Refining a minibinder against a putative bacterial pterin-4-alpha-carbinolamine dehydratase

The target was a bacterial protein annotated as a putative pterin-4-alpha-carbinolamine dehydratase. Its modelled binding site comprised one helical face, a neighbouring beta strand and the loop residues at either end of that strand. The binder was a 69-residue miniprotein.

Target sequence: MKEAFFMCAALTQSQIEEALKGLDGWSVEHAKLLKVYKLKDFKAALAFINLIGALAERLDHHPEIHNSWNRVTLRLCTHDAGGQITEKDLTLARAIQSVSLP

Starting binder sequence: DEDDPDYFSFSIFFTGDRIYLFMRIKGKNYFLFVFRDSKMEVELPGEPDEEAEELVEAAVEFVKSILKA

Co-folded model of the target and the binder:
């Protein structure tokens, strides 16, 4: 009897391009989904990161988060898929897009 | 210059057992992590000055708040 380990499959470029049509402000850079948020100030940026962190914990899928003052950069990929973009990344991006900016 | 975005920045990386925090403060880099369990551990690659110490402590508390959500 075989044992199979199922990993979330990497998306094709065509699949990613189609998904991006519904993801305003998201793009692909170095095989990761990327979006930059510019909040009104540093306090708003931290509040936003807190919301994103909570969301990522609930989904058990996390972005790389970079902050510089009022700017927050999010990079999404799936390490278990060799650092490629998978449906998990699209799900996370859609969830992030639904967050009301603080 | 203190108004330069490179004066202060931080990055957060999540793993299954800990959260890493990389900070750049006044041209110096700091590496920290927080365990996800009830025990917390902070590791600094060097000694921060007084101003950086406040920012490092604030960043640790911020990361802890994410784990409580």
């Amino acid at each position: 009897m075989k044992e199979a380990f199922f990993m979330c499959a990497a998306l094709t470029q065509s699949q990613i391009e189609e998904a991006l049509k519904g993801l305003d402000g998201w793009s692909v850079e170095h095989a990761k989904l990327l979006k930059v948020y510019k909040l009104k100030d540093f306090k708003a940026a931290l509040a936003f990161i807190n919301l994103i962190g909570a969301l990522a914990e609930r989904l058990d899928h996390h972005p790389e988060i970079h902050n510089s003052w009022n700017r927050v950069t999010l990079r999404l990929c799936t390490h278990d898929a060799g650092g490629q973009i998978t449906e998990k990344d699209l799900t996370l991006a859609r969830a992030i897009q639904s967050v009301s900016l603080p | 210059d203190e108004d330069d975005p490179d004066y202060f920045s931080f990055s957060i990386f999540f793993t299954g057992d800990r959260i890493y925090l990389f900070m750049r403060i006044k041209g110096k880099n700091y590496f920290l992590f927080v365990f996800r369990d009830s025990k917390m551990e902070v590791e600094l690659p060097g000694e921060p000055d007084e101003e950086a110490e406040e920012l490092v402590e604030a960043a640790v508390e911020f990361v802890k708040s994410i784990l409580k959500a």

Every structure and outcome here was computed, and no affinity was measured. In the starting model, the binder's first strand ran alongside the target strand, its helix lay against the target's helical face, and a loop reached across to form a salt bridge. Each mutant was made from the best design so far and compared with it.

The first mutation was Lys68Arg, in the binder's helix, where the lysine made no lasting contact with the target. The binder bearing it was predicted to stick about as well as the starting design. Arginine found no steady partner either, so exchanging one positive side chain for another probably mattered little here. Lys68 stayed.

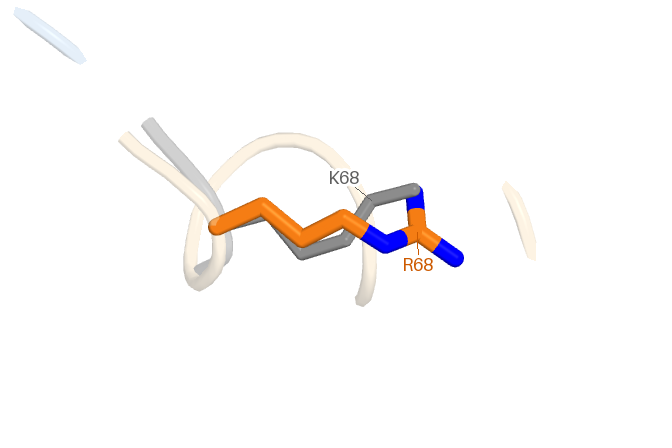
Lys68Arg, with no target residue near enough to draw; close-ups show the old side chain in gray, the new one in orange and target residues in blue. These views use one predicted model apiece and draw its polar contacts as dashes; a bond that most other predictions lack is treated as absent in the text.

Phe8Ile changed a residue in the binder's first strand that rested against the target's Phe42 and Trp69 and made a backbone hydrogen bond to its Ser68. The modelled complex seemed more loosely bound. Isoleucine still touched Phe42, but traded the packing against Trp69 and the bond to Ser68 for a backbone bond to Trp69. A flat ring may have fitted the two aromatic neighbours better, and Phe8 was kept.

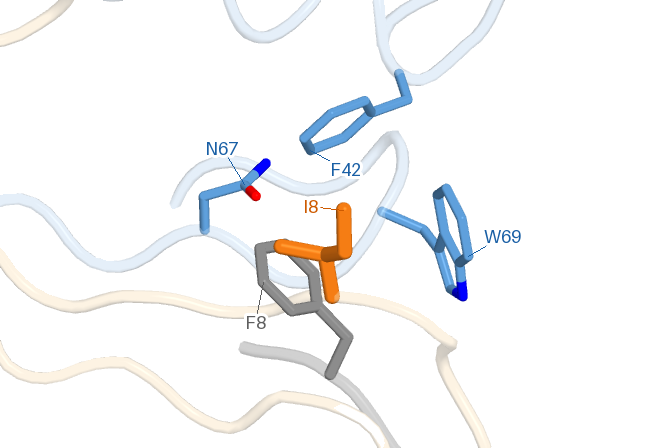
Phe8Ile beside the target's Phe42, Asn67 and Trp69.

Further along that strand came Ile12Val. The isoleucine's only steady contact was a backbone hydrogen bond with the target's Ile65. The prediction was a sharp reduction in binding, and the mutant was dropped. It could not be placed reliably on the target. Valine is just one carbon shorter and may have left a gap, although the original contact did not explain so large an effect.

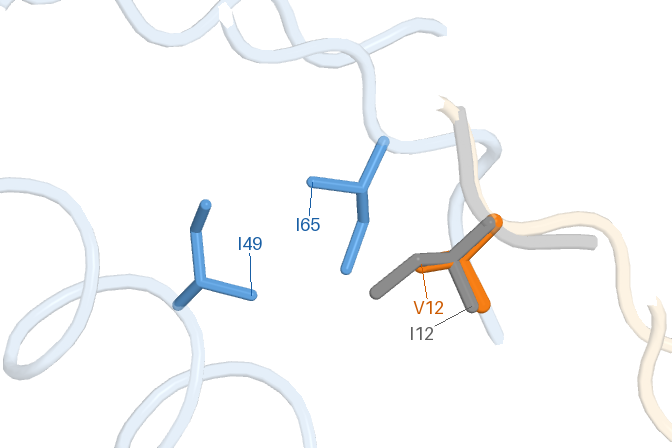
Ile12Val with the target's Ile49 and Ile65.

Ile12Trp put a large double ring at the same position, paired through its backbone with target Ile65. This left a far weaker predicted binder, which was discarded. No dependable binding arrangement emerged, perhaps because tryptophan was too bulky to let the strands meet.

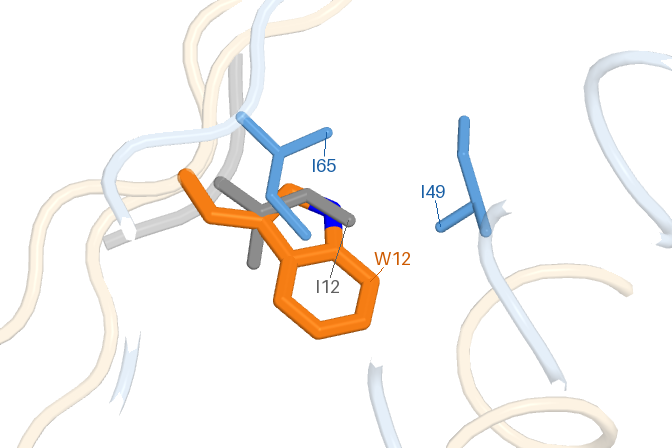
Ile12Trp near Ile49 and Ile65 of the target.

Ile12Leu replaced the same backbone-bonded isoleucine with its isomer. Carrying it, the binder was predicted to interact more strongly than the starting design. Leucine preserved the hydrogen bond and added side-chain packing against target Ile65. It branches one carbon further from the backbone, which plausibly put its bulk within reach of that hydrophobic neighbour. This mutant became the best design so far.

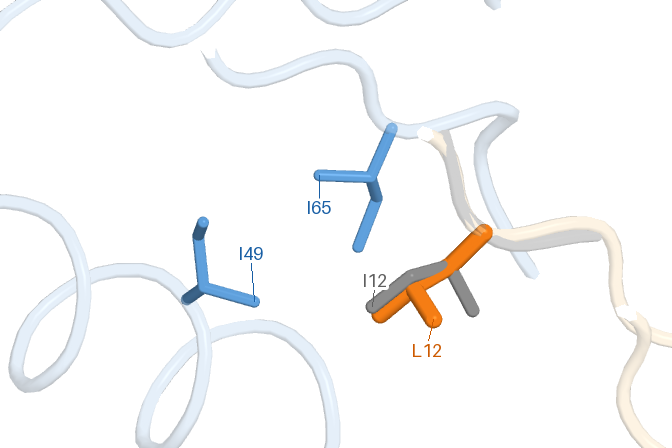
Ile12Leu alongside target residues Ile49 and Ile65.

Phe62Tyr altered a binder helix residue that lay against the target's Leu46, Ile49 and Asn50. The binder bearing it was expected to stick far worse than the best design so far, and its position on the target became uncertain. The added hydroxyl may have crowded this largely hydrophobic patch or been buried without a partner. The mutation was rejected.

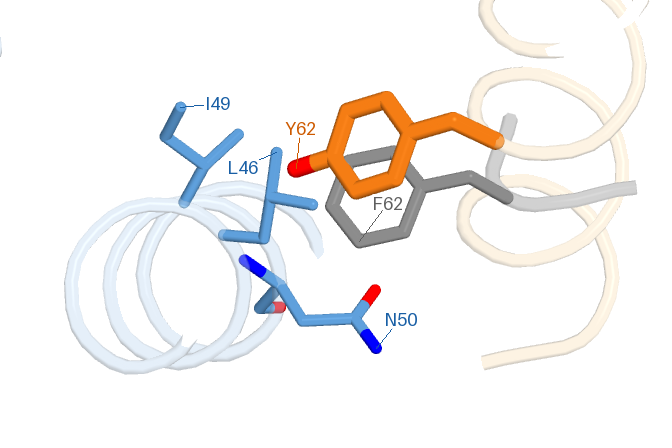
Phe62Tyr facing the target's Leu46, Ile49 and Asn50.

Leu12Tyr returned to the binder strand, where leucine both touched and hydrogen-bonded to target Ile65. With it, the computed complex seemed much more loosely bound, so leucine remained. The model offered no trustworthy placement. As with tryptophan, a rigid aromatic ring was probably too large for the space.

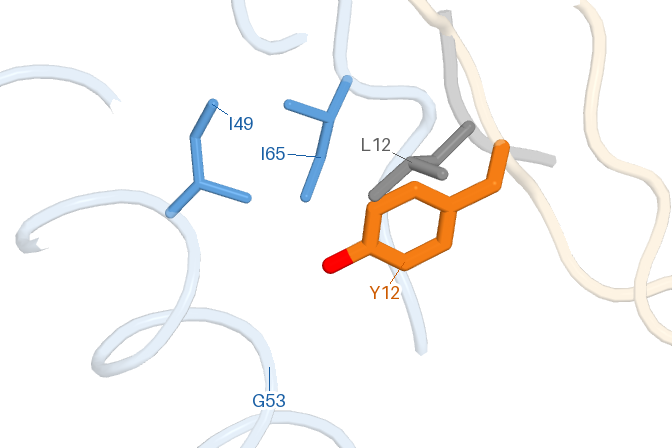
Leu12Tyr with Ile49, Gly53 and Ile65 of the target.

Leu67Arg changed a binder helix residue that only grazed the target's Glu57. It was predicted to reduce binding severely and was not retained. Although arginine might have paired with the glutamate, no reliable complex was obtained. The faint original contact did not explain this; leucine may have been supporting the binder's own fold.

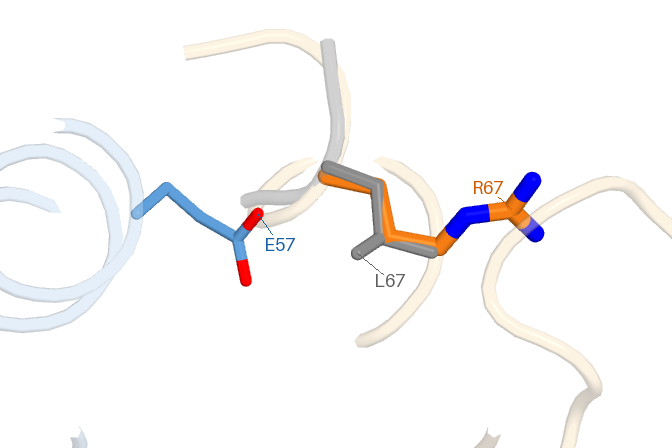
Leu67Arg near the target's Glu57.

Arg36His acted on the binder loop, where arginine formed a salt bridge with target Glu57 and, in this design, a hydrogen bond to target His62. The mutation left a much weaker binder in the prediction, with no well-defined placement. Histidine is shorter and mostly uncharged at neutral pH, so it probably could not replace the salt bridge. Arg36 stayed.

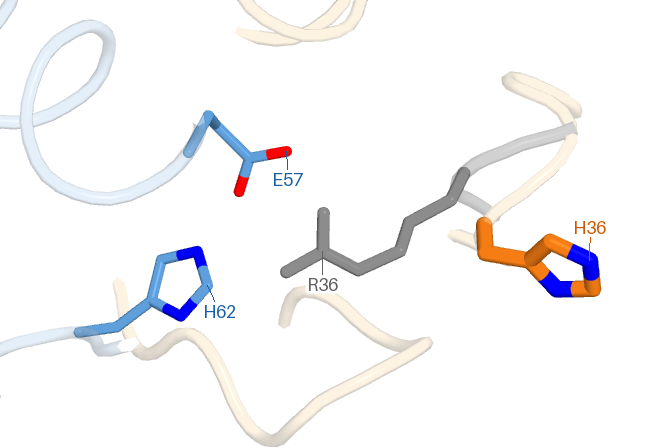
Arg36His, with the mutant laid onto the earlier design's pose, beside target Glu57 and His62.

Leu12Arg introduced a charge where the binder's leucine nestled against target Ile65 and bonded to its backbone. The predicted interaction was far weaker than that of the best design so far, and the mutant was set aside. Its binding arrangement was unresolved. A long, charged side chain would probably be costly to bury in this hydrophobic spot.

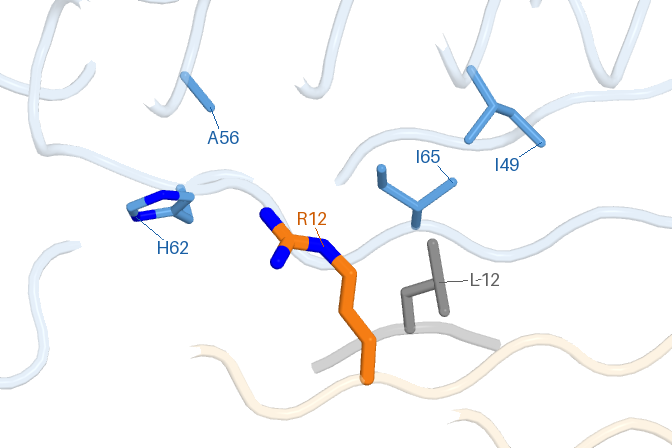
Leu12Arg among the target's Ile49, Ala56, His62 and Ile65.

Phe14Glu replaced a ring in the binder strand that leaned on the target's His62 and Ile65. The binder bearing it was predicted to stick far less well, and could not be positioned with confidence. Glutamate would remove hydrophobic surface and bring a negative charge near target Glu57, either of which could have hurt. Phe14 was retained.

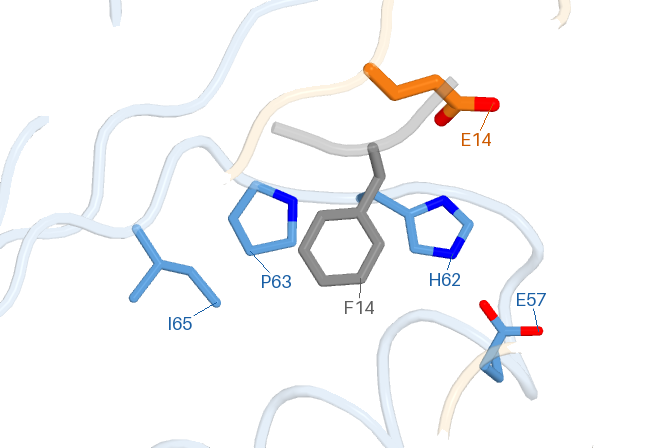
Phe14Glu with target residues Glu57, His62, Pro63 and Ile65.

Phe62Val put a small, branched side chain in the binder helix, in place of the ring contacting target Leu46, Ile49 and Asn50. The modelled complex seemed more tightly bound. Valine reached the same residues, while binder Leu55 gained packing against target Phe42 and Trp69, and binder Phe8 recovered its starting backbone bond to target Ser68. The hydrogen bond from binder Arg36 to target His62 disappeared, as did a contact between binder Ala69 and target Ala54. Less bulk may have let the helix settle more favorably, consistent with the poor result for tyrosine. This mutant, which also carried Ile12Leu, became the best design so far.

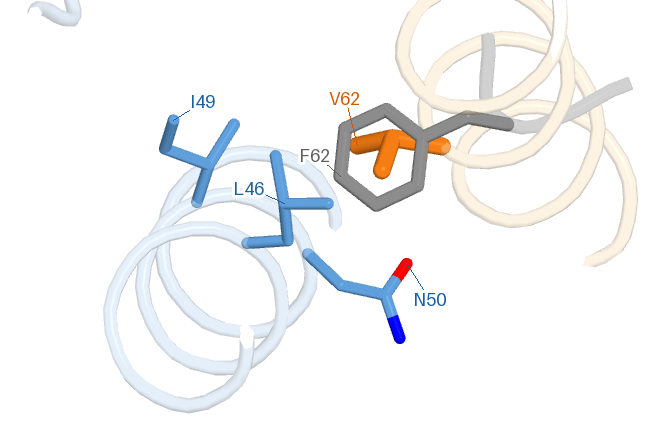
Phe62Val against the target's Leu46, Ile49 and Asn50.

Leu55Gln changed the binder helix residue that now touched the target's Phe42 and Trp69. It was predicted to reduce binding. Glutamine lost Phe42 and only brushed Trp69, and the return of the contact between binder Ala69 and target Ala54 did not compensate. A polar amide was probably a poorer partner for these aromatic rings, and Leu55 stayed.

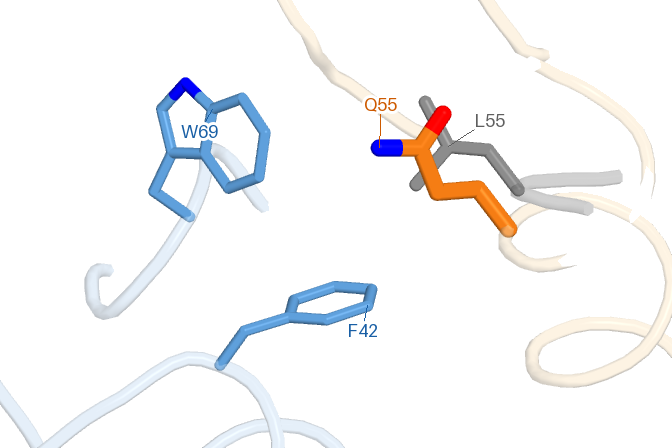
Leu55Gln beside Phe42 and Trp69 of the target.

Ser11Asp altered a binder strand residue hydrogen-bonded to the target's His66. It left an about equally good predicted binder. Aspartate kept a hydrogen bond and also pressed against the histidine, suggesting that either small polar side chain could serve. With no clear gain, serine was kept.

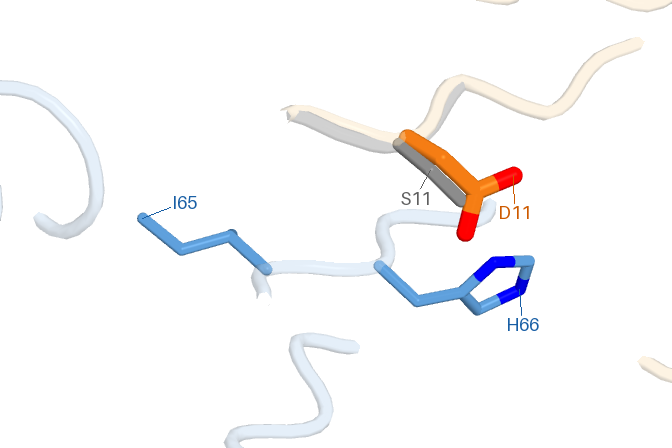
Ser11Asp with the target's Ile65 and His66.

Phe8Leu again replaced the binder ring that contacted target Phe42 and Trp69 and whose backbone bonded to target Ser68. Carrying it, the binder formed a far weaker computed interaction. Leucine touched both aromatics, but its backbone bond moved to Trp69, as isoleucine's had. Binder Leu55 also lost target Trp69 and binder Val62 lost target Ile49, despite gains elsewhere. The phenyl ring may therefore have helped seat both strand and helix, and it was retained.

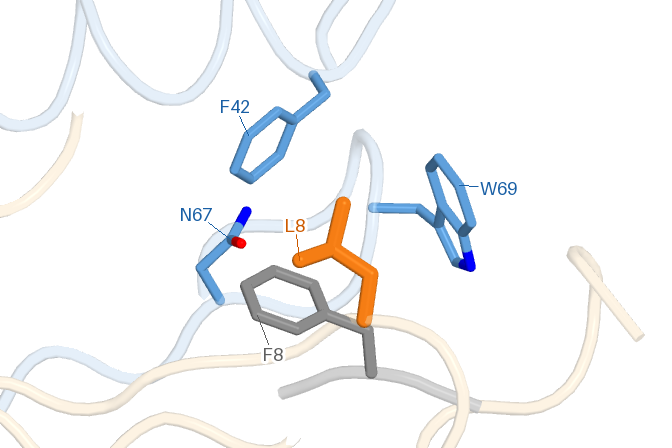
Phe8Leu near target Phe42, Asn67 and Trp69.

Ser9Gly removed a binder strand side chain at a position only lightly touching the target's His66, Asn67 and Ser68. The mutant was predicted to stick about as well as the best design so far. Glycine made the same glancing contacts, so the serine side chain apparently contributed little. The mutation was not carried forward.

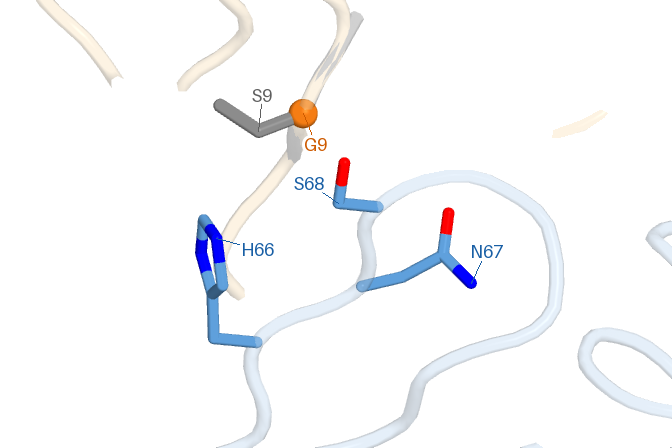
Ser9Gly alongside the target's His66, Asn67 and Ser68.

Phe10Ser exchanged a binder strand residue that lay against target Leu46, Ile49 and Asn67 and shared a backbone hydrogen bond with Asn67. The modelled complex seemed about as tightly bound. Serine kept only the backbone bond, while binder Phe8 gained packing with target Ser68 and binder Phe13 with target His66. These gains may have offset the loss, or the ring may have mattered less than its contacts suggested. Phe10 stayed.

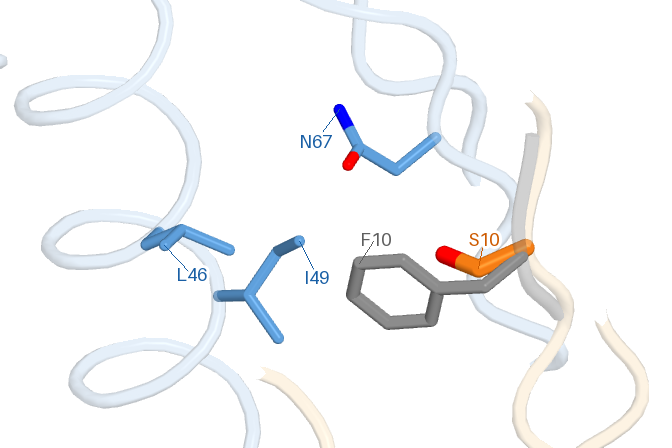
Phe10Ser with Leu46, Ile49 and Asn67 of the target.

Arg36Val replaced the binder loop residue salt-bridged to target Glu57. The prediction was a large drop in binding, and the mutant was rejected. Valine made no steady target contact, and binder Val62 and Ile66 both lost touch with target Asn50. Together with the histidine result, this suggested that arginine's reach and charge helped anchor the interface.

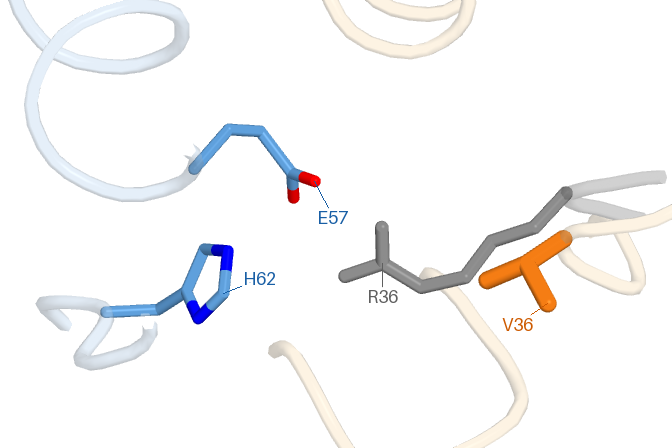
Arg36Val near the target's Glu57 and His62.

Phe10Met placed a flexible hydrophobic chain where the binder's ring met target Leu46, Ile49 and Asn67. It left a binder predicted to be about equally good and was not adopted. Methionine kept the backbone bond and packing with Asn67 but lost Leu46 and Ile49, and binder Leu12 lost its packing with target Ile65. The bond also survived with serine, so backbone pairing may have mattered more here than side-chain identity.

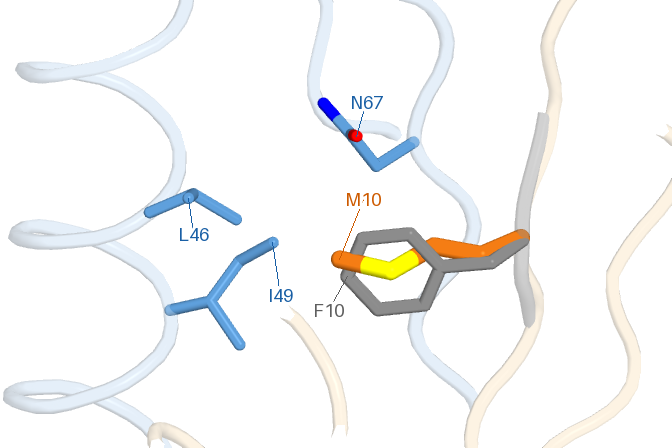
Phe10Met facing target Leu46, Ile49 and Asn67.

The best design overall was Ile12Leu + Phe62Val. It was predicted to bind far better than the starting design, and its interface was modelled with confidence.

Final binder sequence: DEDDPDYFSFSLFFTGDRIYLFMRIKGKNYFLFVFRDSKMEVELPGEPDEEAEELVEAAVEVVKSILKA

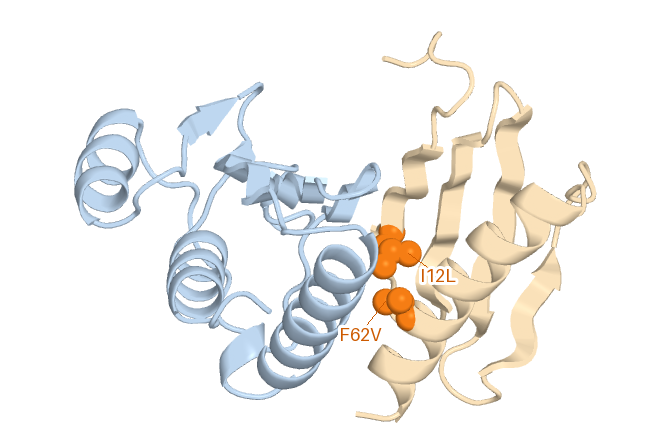
The whole final complex, with the target in pale blue, the binder in pale orange and the changed side chains, Leu12 and Val62, as orange spheres.

Taken together, the predictions favored a binder strand paired with the target's backbone at Ile65 and Asn67 and supported by well-fitted hydrophobic side chains. They preferred phenylalanine at binder position 8 and leucine at 55 against target Phe42 and Trp69, leucine at 12 against target Ile65, and phenylalanine at 14 against target His62 and Ile65. Compact valine at binder position 62 suited the target's helical face, and arginine at 36 supplied the salt bridge to target Glu57. Binder positions 9, 10, 11 and 68 tolerated the substitutions tried, while the contacts of binder Asp6, Phe13, Ser65 and Ile66 went untested.

On the binder, the predictions argued against aliphatic replacements at position 8, shorter, aromatic or charged residues at 12, glutamate at 14, glutamine at 55, tyrosine at 62, arginine at 67, and giving up Arg36. At positions 12 and 62, they favored a close fit of shape over added bulk.